# Designing a nanobody against a KTSC domain

The target is a KTSC domain-containing protein from Flavobacteriales.

Target sequence: MNKEKFISKIQSGQACHYIYDENEQNENTGIVKVWLYNDEIILTWEECPKGLQYDESSYSKDEVHNFSSFEELDNFFNDNSIFYINFKS

Starting nanobody, numbered sequentially along the chain: QVQLVESGGGLVQPGRSLRLSCAASGYTLRFRPSAWYRQAPGKQRELVASIIDKRFPKYADSVKGRFTISRDNGKNTVYLQMNSLKPEDTAVYYCNVGSEEYWGQGTQVTVSS

The two are predicted to dock like this:
Amino acid sequence: MNKEKFISKIQSGQACHYIYDENEQNENTGIVKVWLYNDEIILTWEECPKGLQYDESSYSKDEVHNFSSFEELDNFFNDNSIFYINFKS
Amino acid sequence: QVQLVESGGGLVQPGRSLRLSCAASGYTLRFRPSAWYRQAPGKQRELVASIIDKRFPKYADSVKGRFTISRDNGKNTVYLQMNSLKPEDTAVYYCNVGSEEYWGQGTQVTVSS
């Protein structure tokens, strides 16, 4: 979705997520999830090596991030090459 | 083909426990939405519990503190642990994966004195 729609979805109390497990160029599969909780923007990022989805101990990422504003979230997206176009609600 | 196999329903007395299972094939549950819904006779289907990531499951207010949703990625299975069952919990329980994309056949839970 575009950035404006993404922000609107989060502000309305919906979660947005980006799942990457269909790109043959990636060595990993995972999810980025974003929602609003107690006036903070919460982002979770879970990732495992491709092919190890059924291994409960397989993580290349297992992160939780909190942001006070959409500007901070946008900076995190830019720093980590995360794009609004890849998100669904 | 996506298949969802539900189990664990039955007839139980008030205050007892049941554990529902939904085993998926043809669809990997890890990193994807999974949920339990229920429908009582003459009522609309309602969300009971949902999970997409392991940290932040969601519950209907009527089941908070009594029900727990969980997922076992190794078995590709989502569970609903139902404790302190009440007659009001009597319903057909449905497994849902992929944000309403796939549904199980439903399993009956009956709580009666």
């Amino acid at each position: 979705m575009n950035k404006e729609k993404f922000i609107s979805k989060i502000q309305s109390g919906q979660a947005c997520h980006y799942i990457y497990d269909e790109n043959e160029q990636n060595e990993n599969t995972g999810i980025v999830k974003v929602w609003l909780y107690n006036d903070e923007i919460i982002l979770t990022w879970e990732e495992c090596p491709k092919g190890l989805q059924y291994d409960e101990s397989s993580y290349s990422k297992d992160e939780v991030h909190n942001f006070s504003s959409f500007e901070e979230l946008d900076n995190f997206f830019n720093d980590n090459s995360i794009f609004y176009i890849n998100f669904k609600s | 083909q996506v298949q969802l196999v539900e189990s664990g329903g039955g007839l139980v007395q008030p205050g007892r426990s049941l554990r529902l299972s939904c085993a998926a094939s043809g669809y990997t549950l890890r990193f994807r939405p999974s949920a339990w819904y229920r429908q009582a006779p003459g009522k609309q289907r309602e969300l009971v519990a949902s999970i997409i990531d392991k940290r932040f499951p969601k519950y209907a207010d009527s089941v908070k503190g009594r029900f727990t949703i969980s997922r076992d990625n190794g078995k590709n299975t989502v569970y609903l642990q139902m404790n302190s069952l009440k007659p009001e919990d009597t319903a057909v329980y449905y497994c849902n994966v992929g944000s309403e994309e796939y549904w199980g056949q439903g399993t009956q839970v009956t709580v009666s004195s």

Nothing here is measured: all structures and binding outcomes are computational predictions.

## 1. D53A + K54N

Problem: With D53A + K54N in CDR2, does the binder hold the target as well as before?

Solution: No, its predicted hold is weaker. Binder Asp53 forms a salt bridge with target Lys33 and hydrogen-bonds to Thr44, while binder Lys54 pairs with target Asp62 and hydrogen-bonds to Tyr59. Neutral replacements cannot keep the salt bridges, which may explain why the variant finds no reliable placement.

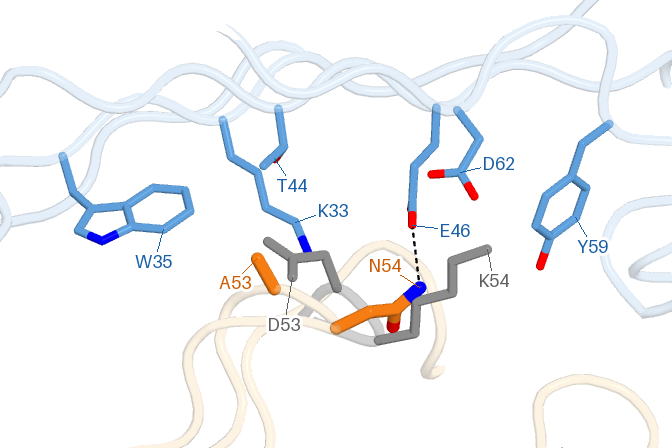
D53A + K54N, with old side chains gray, new ones orange, and target residues including Lys33, Thr44 and Asp62 blue. These views use one predicted model apiece and draw its polar contacts as dashes; only those that persist from model to model count as bonds in the text.

## 2. R30F + K54R

Problem: True or false: R30F + K54R costs the binder some binding.

Solution: False; it gains predicted binding. In CDR1, Phe30 trades arginine's hydrogen bonds around target Gln53, Asp55 and Ser58 for contact with target Tyr54. Binder Arg54 keeps the bridge to target Asp62 and adds Glu46 and Glu56, an acidic cluster suited to its broad charged tip. Either change could be responsible, and both enter the incumbent, the best design so far.

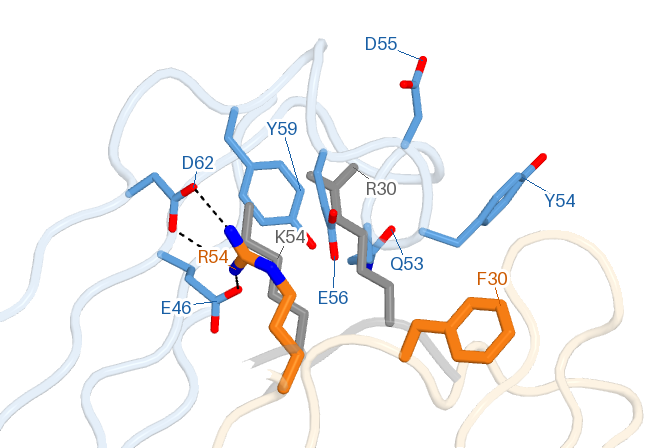
R30F + K54R with target Glu46, Tyr54, Glu56 and Asp62.

## 3. F56W

Problem: In which direction does F56W, in CDR2, shift affinity?

Solution: Downward; predicted affinity drops. Binder Phe56 rests against target Trp35, Tyr37 and Ile42. Tryptophan yields no dependable complex, perhaps because its double ring is too bulky for this hydrophobic patch.

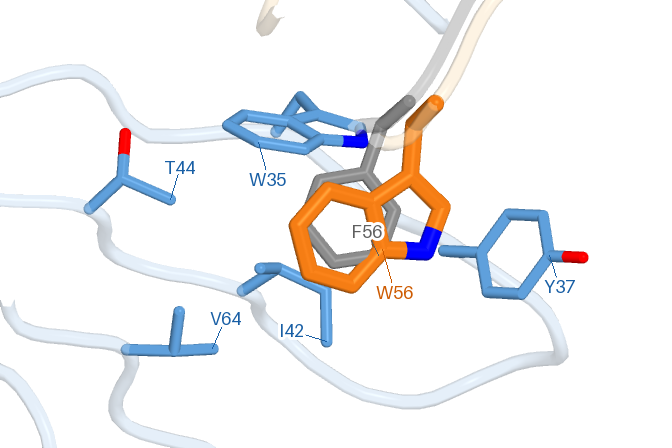
F56W with target Trp35, Tyr37 and Ile42.

## 4. R55Q + F56Y

Problem: Is R55Q + F56Y affinity-enhancing, affinity-reducing or neutral?

Solution: Affinity-reducing, by prediction, with the binder's placement uncertain. Binder Arg55 bridges to target Asp62 and lies against Val64. Glutamine removes that charge, whereas Tyr56 preserves a ring, making the lost bridge a plausible but unisolated cause.

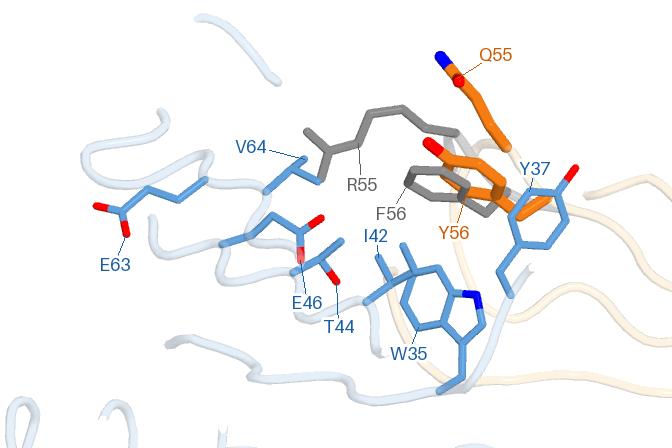
R55Q + F56Y with target Trp35, Tyr37, Glu46 and Val64.

## 5. F31Y + D53R

Problem: Does F31Y + D53R hold the target as well as the incumbent?

Solution: No, its predicted hold is far weaker, and no clear binding mode emerges. Binder Phe31, nestled among target residues including Ile31, Glu46 and Tyr59, gains only a hydroxyl. D53R reverses the charge facing target Lys33, so repulsion is a reasonable suspect.

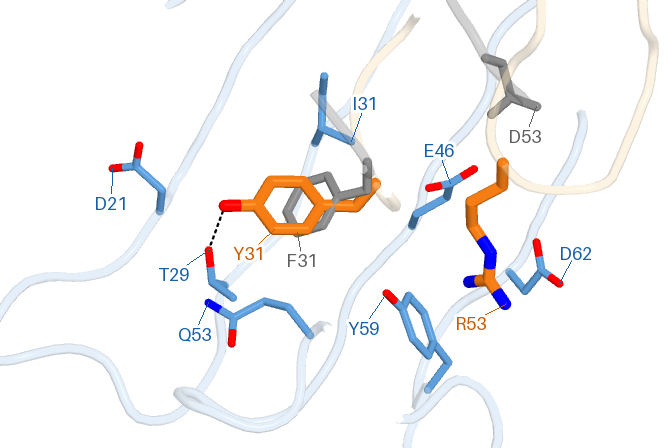
F31Y + D53R with target Ile31, Glu46, Tyr59 and Asp62.

## 6. F56L + E100K

Problem: True or false: F56L + E100K sacrifices binding.

Solution: True; much predicted binding is lost, along with any settled placement. Leucine removes the flat ring meeting target Trp35 and Tyr37. In CDR3, Glu100 only grazes target Ser89, though reversing its charge could also matter.

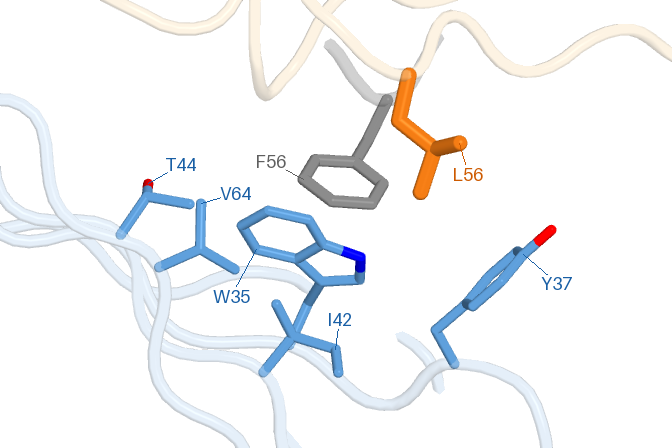
F56L with target Trp35, Tyr37 and Ile42.

## 7. I52D + R55N

Problem: Which way does I52D + R55N, in CDR2, move affinity?

Solution: Sharply downward in the prediction, which gives no trustworthy complex. Binder Ile52 touches target Ala15, Lys33 and Trp35, a largely nonpolar setting where aspartate may be costly to bury. Asn55 also forfeits the salt bridge to target Asp62.

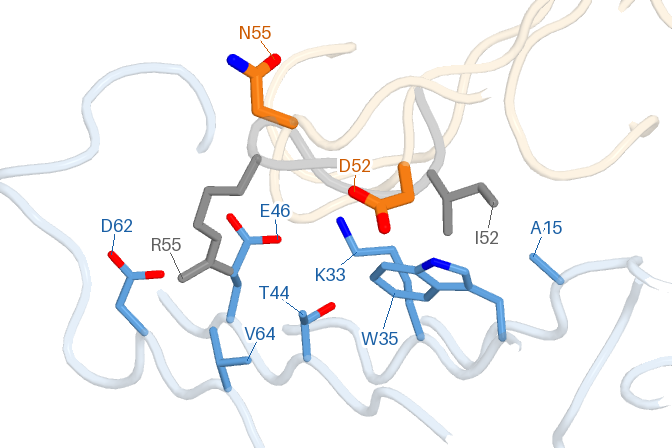
I52D + R55N laid onto the earlier design's pose, with target Ala15, Trp35 and Asp62.

## 8. F31Y + F56Y + S99G

Problem: Classify F31Y + F56Y + S99G as enhancing, reducing or neutral.

Solution: Affinity-enhancing, as modelled. Binder Tyr31 adds a hydrogen bond to target Thr29, and Tyr56 extends its contacts to target Val64. Gly99 has little contact itself, but neighboring Glu100 and Glu101 gain bridges to target Lys9 and Lys88, respectively. The credit cannot be divided, and all the changes carry forward. That these tyrosines are tolerated points toward R55Q and D53R as the earlier liabilities.

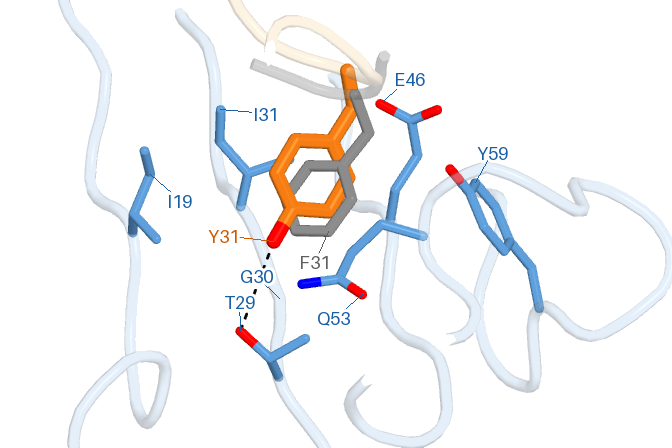
F31Y with target Thr29, Gly30, Ile31 and Glu46.

## 9. P57I

Problem: With P57I in CDR2, is the target held as well as before?

Solution: Yes, and even better, the prediction says. Pro57 has no stable contact, and Ile57 merely brushes target Tyr37. The binder shifts, however: Tyr31 now meets target His17 and Ile19, and Phe30 takes over its backbone hydrogen bond to target Lys33. Removing proline may let the loop settle differently. This becomes the incumbent.

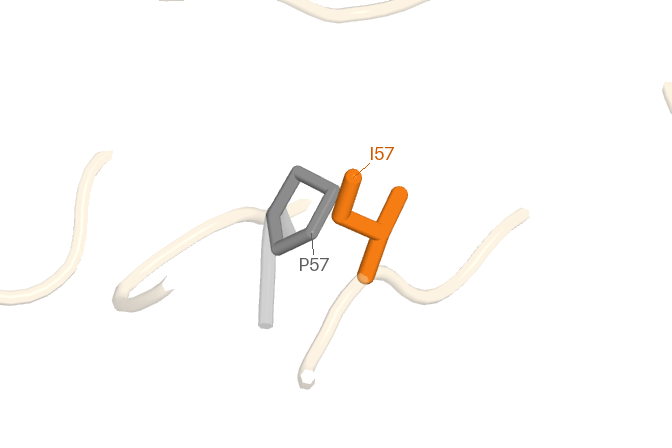
P57I, with no target residue close enough to draw.

## 10. G98Y

Problem: True or false: G98Y, in CDR3, weakens binding.

Solution: True; the predicted loss is large. Binder Gly98 only skims target Gln14, so its contacts do not explain why the variant lacks a convincing placement. A bulky ring may disturb the loop.

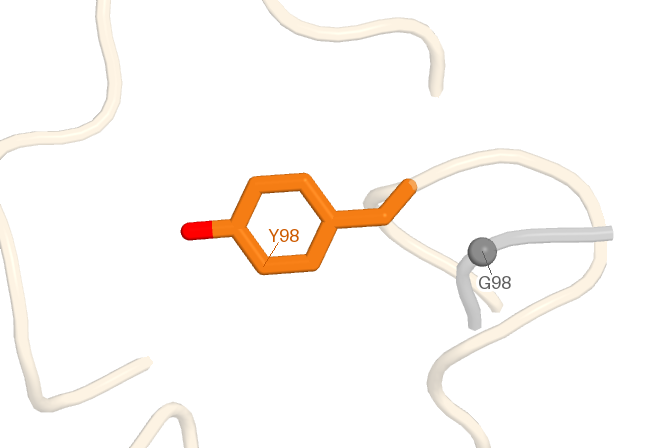
G98Y, with no target residue near enough to show.

## 11. I52A

Problem: In which direction does I52A shift affinity?

Solution: Upward; computed affinity rises. Binder Ala52 retains isoleucine's contact with target Trp35, and binder Pro33 now reaches that ring too. The smaller side chain may permit a closer fit. Ala52 joins the incumbent.

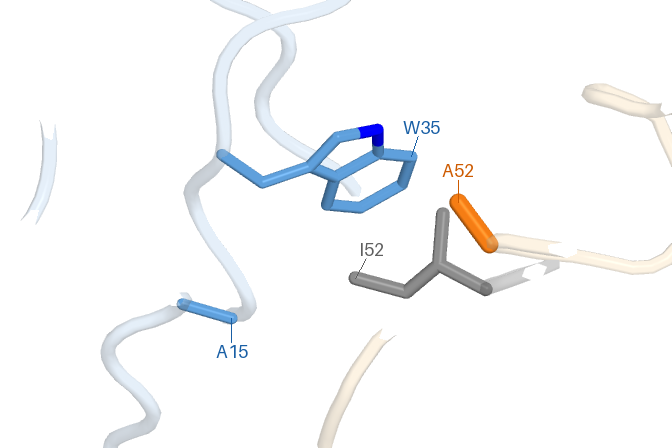
I52A with target Ala15 and Trp35.

## 12. R54K + Y56R + G99F

Problem: Is R54K + Y56R + G99F enhancing, reducing or neutral?

Solution: Strongly affinity-reducing in the model, with no reliable docking. Lysine may span target Glu56 and Asp62 less well than arginine. Arg56 brings charge to the hydrophobic patch, replacing a tyrosine that also hydrogen-bonds to target Asn66, and Phe99 adds bulk near target Gly13. Any could contribute.

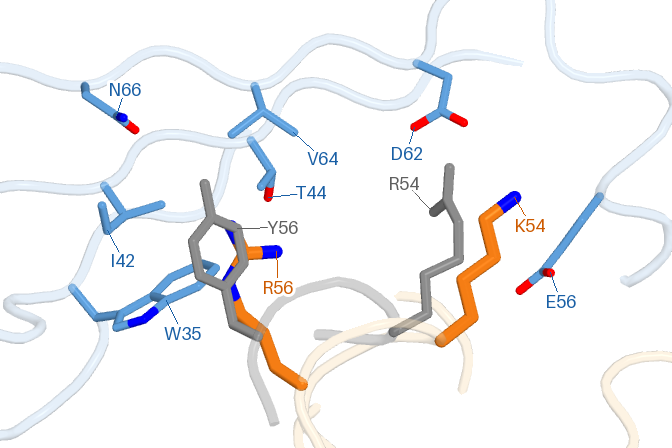
R54K + Y56R with target Trp35, Ile42, Glu56 and Asp62.

## 13. Y31R + G98N

Problem: Does Y31R + G98N keep the incumbent's grip?

Solution: No, the expected grip is much weaker and the placement unresolved. Arginine probably suits target His17, Ile19 and Ile31 less well than the ring of binder Tyr31. Asn98 replaces a glycine lightly touching target Gly13 and Gln14, and its effect cannot be separated here.

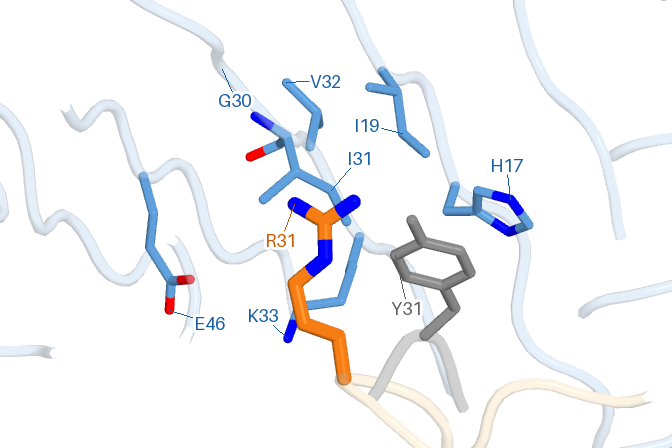
Y31R laid onto the earlier design's pose, with target His17, Ile19 and Ile31.

## 14. Y31V + A52H + R54L

Problem: True or false: Y31V + A52H + R54L costs binding.

Solution: True; predicted binding falls steeply, leaving no credible complex. Val31 offers less surface to target Ile19 and Ile31, His52 may crowd target Trp35, and Leu54 cannot bridge to target Glu56 or Asp62. No single cause is isolated.

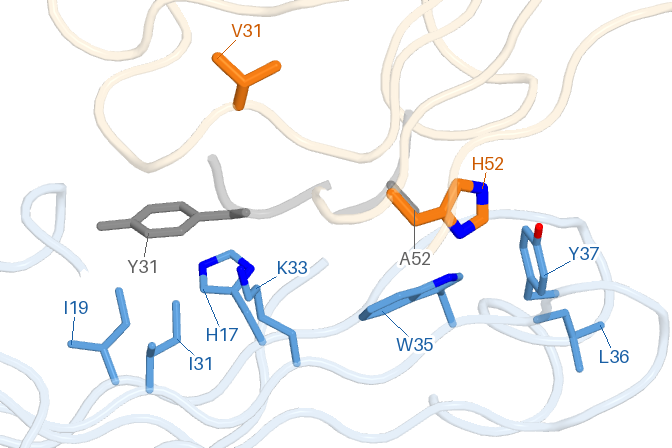
Y31V + A52H laid onto the earlier design's pose, with target Ile19, Ile31 and Trp35.

## 15. F30L + R54N

Problem: Which way does F30L + R54N move affinity?

Solution: Far downward, by prediction, and the binding mode is uncertain. Leu30 gives up the ring lying against target Ile31, Gln53 and Tyr54. Asn54 removes the charge facing target Glu56 and Asp62. Both losses could matter.

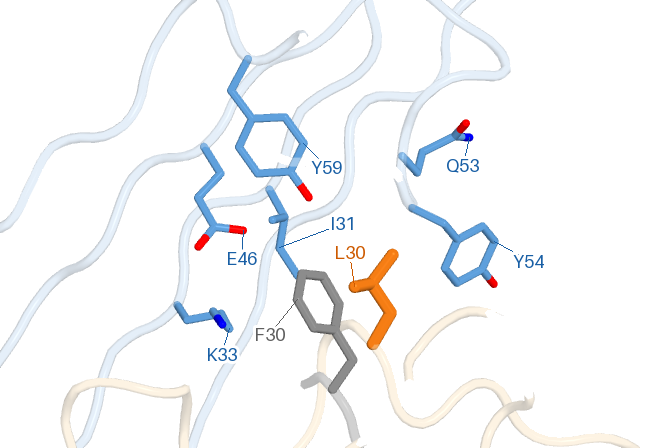
F30L with target Ile31, Gln53 and Tyr54.

## 16. I57R

Problem: Classify I57R as enhancing, reducing or neutral.

Solution: Strongly affinity-reducing, as computed. Arg57 makes no lasting contact, so the effect seems indirect. The binder shifts, gaining contacts at target Ala15 and Lys33, while binder Phe30, Arg55 and Lys58 lose target Tyr54, Val64 and Asn38, respectively.

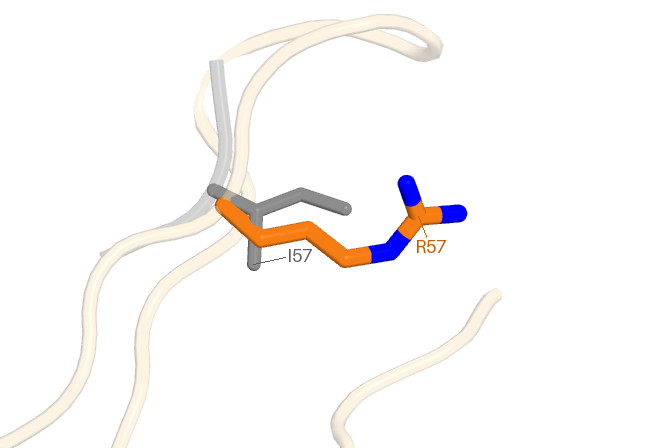
I57R with the old binder laid onto the new pose and no target residue close enough to draw.

## 17. Y31H

Problem: With Y31H in CDR1, does the binder hold on as well?

Solution: No, its predicted hold is far weaker. In a shifted complex, His31 leaves target His17, Ile19 and Ile31 and hydrogen-bonds to Glu46 and Glu56. Binder Pro33 loses target Trp35, and binder Arg55 loses target Val64. The new polar bonds apparently cannot repay the lost packing.

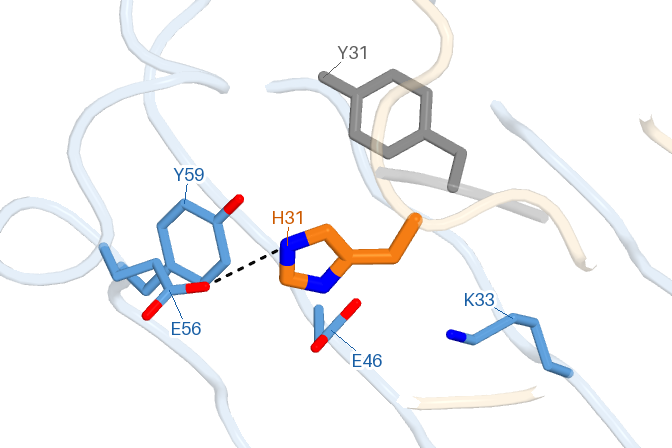
Y31H with the old binder laid onto the new pose, beside target Lys33, Glu46, Glu56 and Tyr59.

## 18. F30Y + Y31W + G98H

Problem: True or false: F30Y + Y31W + G98H gives up binding.

Solution: True; the modelled loss is large. The binder shifts, with Trp31 contacting target Ile31, Cys48, Gln53 and Tyr59, among others, and His98 reaching target His17 and Lys88. But Tyr30 keeps only target Gln53, and binder Pro33 and Lys58 lose target Trp35 and Asn38. The larger side chains may together displace a better fit.

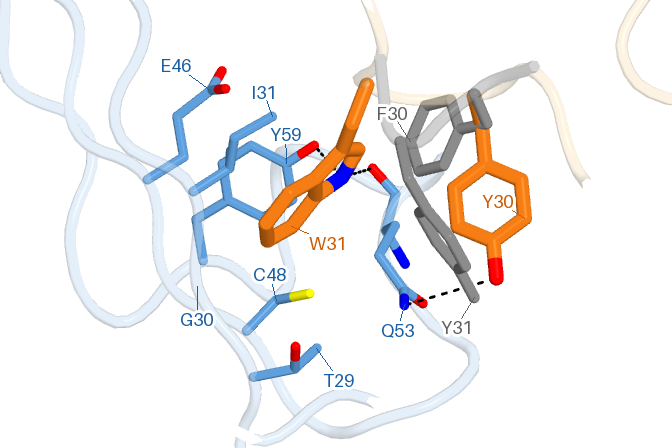
F30Y + Y31W with the old binder laid onto the new pose, beside target Ile31, Cys48, Gln53 and Tyr59.

## 19. Y56F + G98N

Problem: In which direction does Y56F + G98N shift affinity?

Solution: Upward; predicted affinity rises. Binder Phe56 drops the hydrogen bond to target Asn66 but keeps Trp35, Tyr37, Ile42 and Val64. Binder Asn98 lies against target Gln14 and hydrogen-bonds to the Ala15 backbone, while binder Gly99 gains a backbone bond to target Gly13. Better CDR3 anchoring is a plausible reason, though unisolated, and suggests Y31R was the liability in variant 13. Both changes are kept.

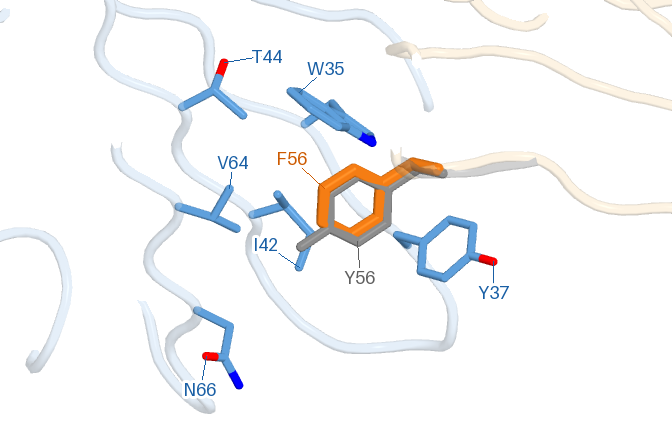
Y56F with target Trp35, Tyr37, Ile42, Val64 and Asn66.

## What this target wants

Variant 19 is the best overall, with a confidently modelled interface and far better predicted binding than the start. It carries R30F + F31Y + I52A + K54R + P57I + G98N + S99G.

Final sequence: QVQLVESGGGLVQPGRSLRLSCAASGYTLFYRPSAWYRQAPGKQRELVASIADRRFIKYADSVKGRFTISRDNGKNTVYLQMNSLKPEDTAVYYCNVNGEEYWGQGTQVTVSS

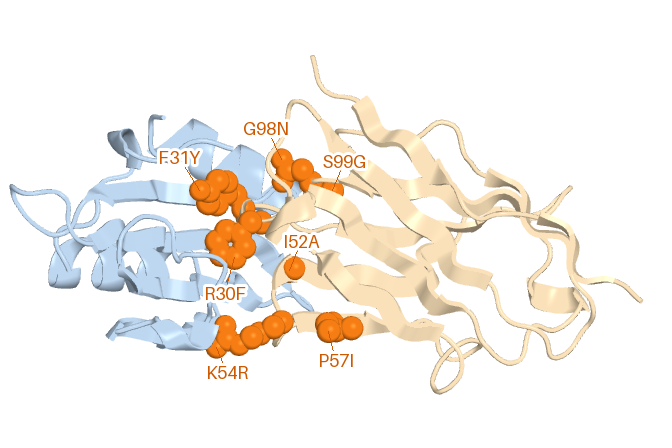
The final complex, with the target pale blue, the binder pale orange and side chains that differ from the start as orange spheres.

The predictions favor aromatic rings at three binder positions: Phe30 against target Tyr54, Tyr31 against target His17, Ile19 and Ile31, and phenylalanine or tyrosine at 56 against target Trp35, Tyr37, Ile42 and Val64. They favor arginines at 54 and 55, facing the target's acidic Glu46, Glu56 and Asp62. Binder Ala52 and Asp53 sit against target Trp35; the aspartate remains despite nearby target Glu46, though it is never changed alone. Ile57 seems to help indirectly, and Asn98 and Gly99 bond to the target backbone at Ala15 and Gly13.

Taken singly, histidine at binder position 31, tryptophan at 56, arginine at 57 and tyrosine at 98 are all disfavored. Combined changes also argue, less decisively, against charge or a ring at 52, reversing the charge at 53, and neutralizing 54 or 55.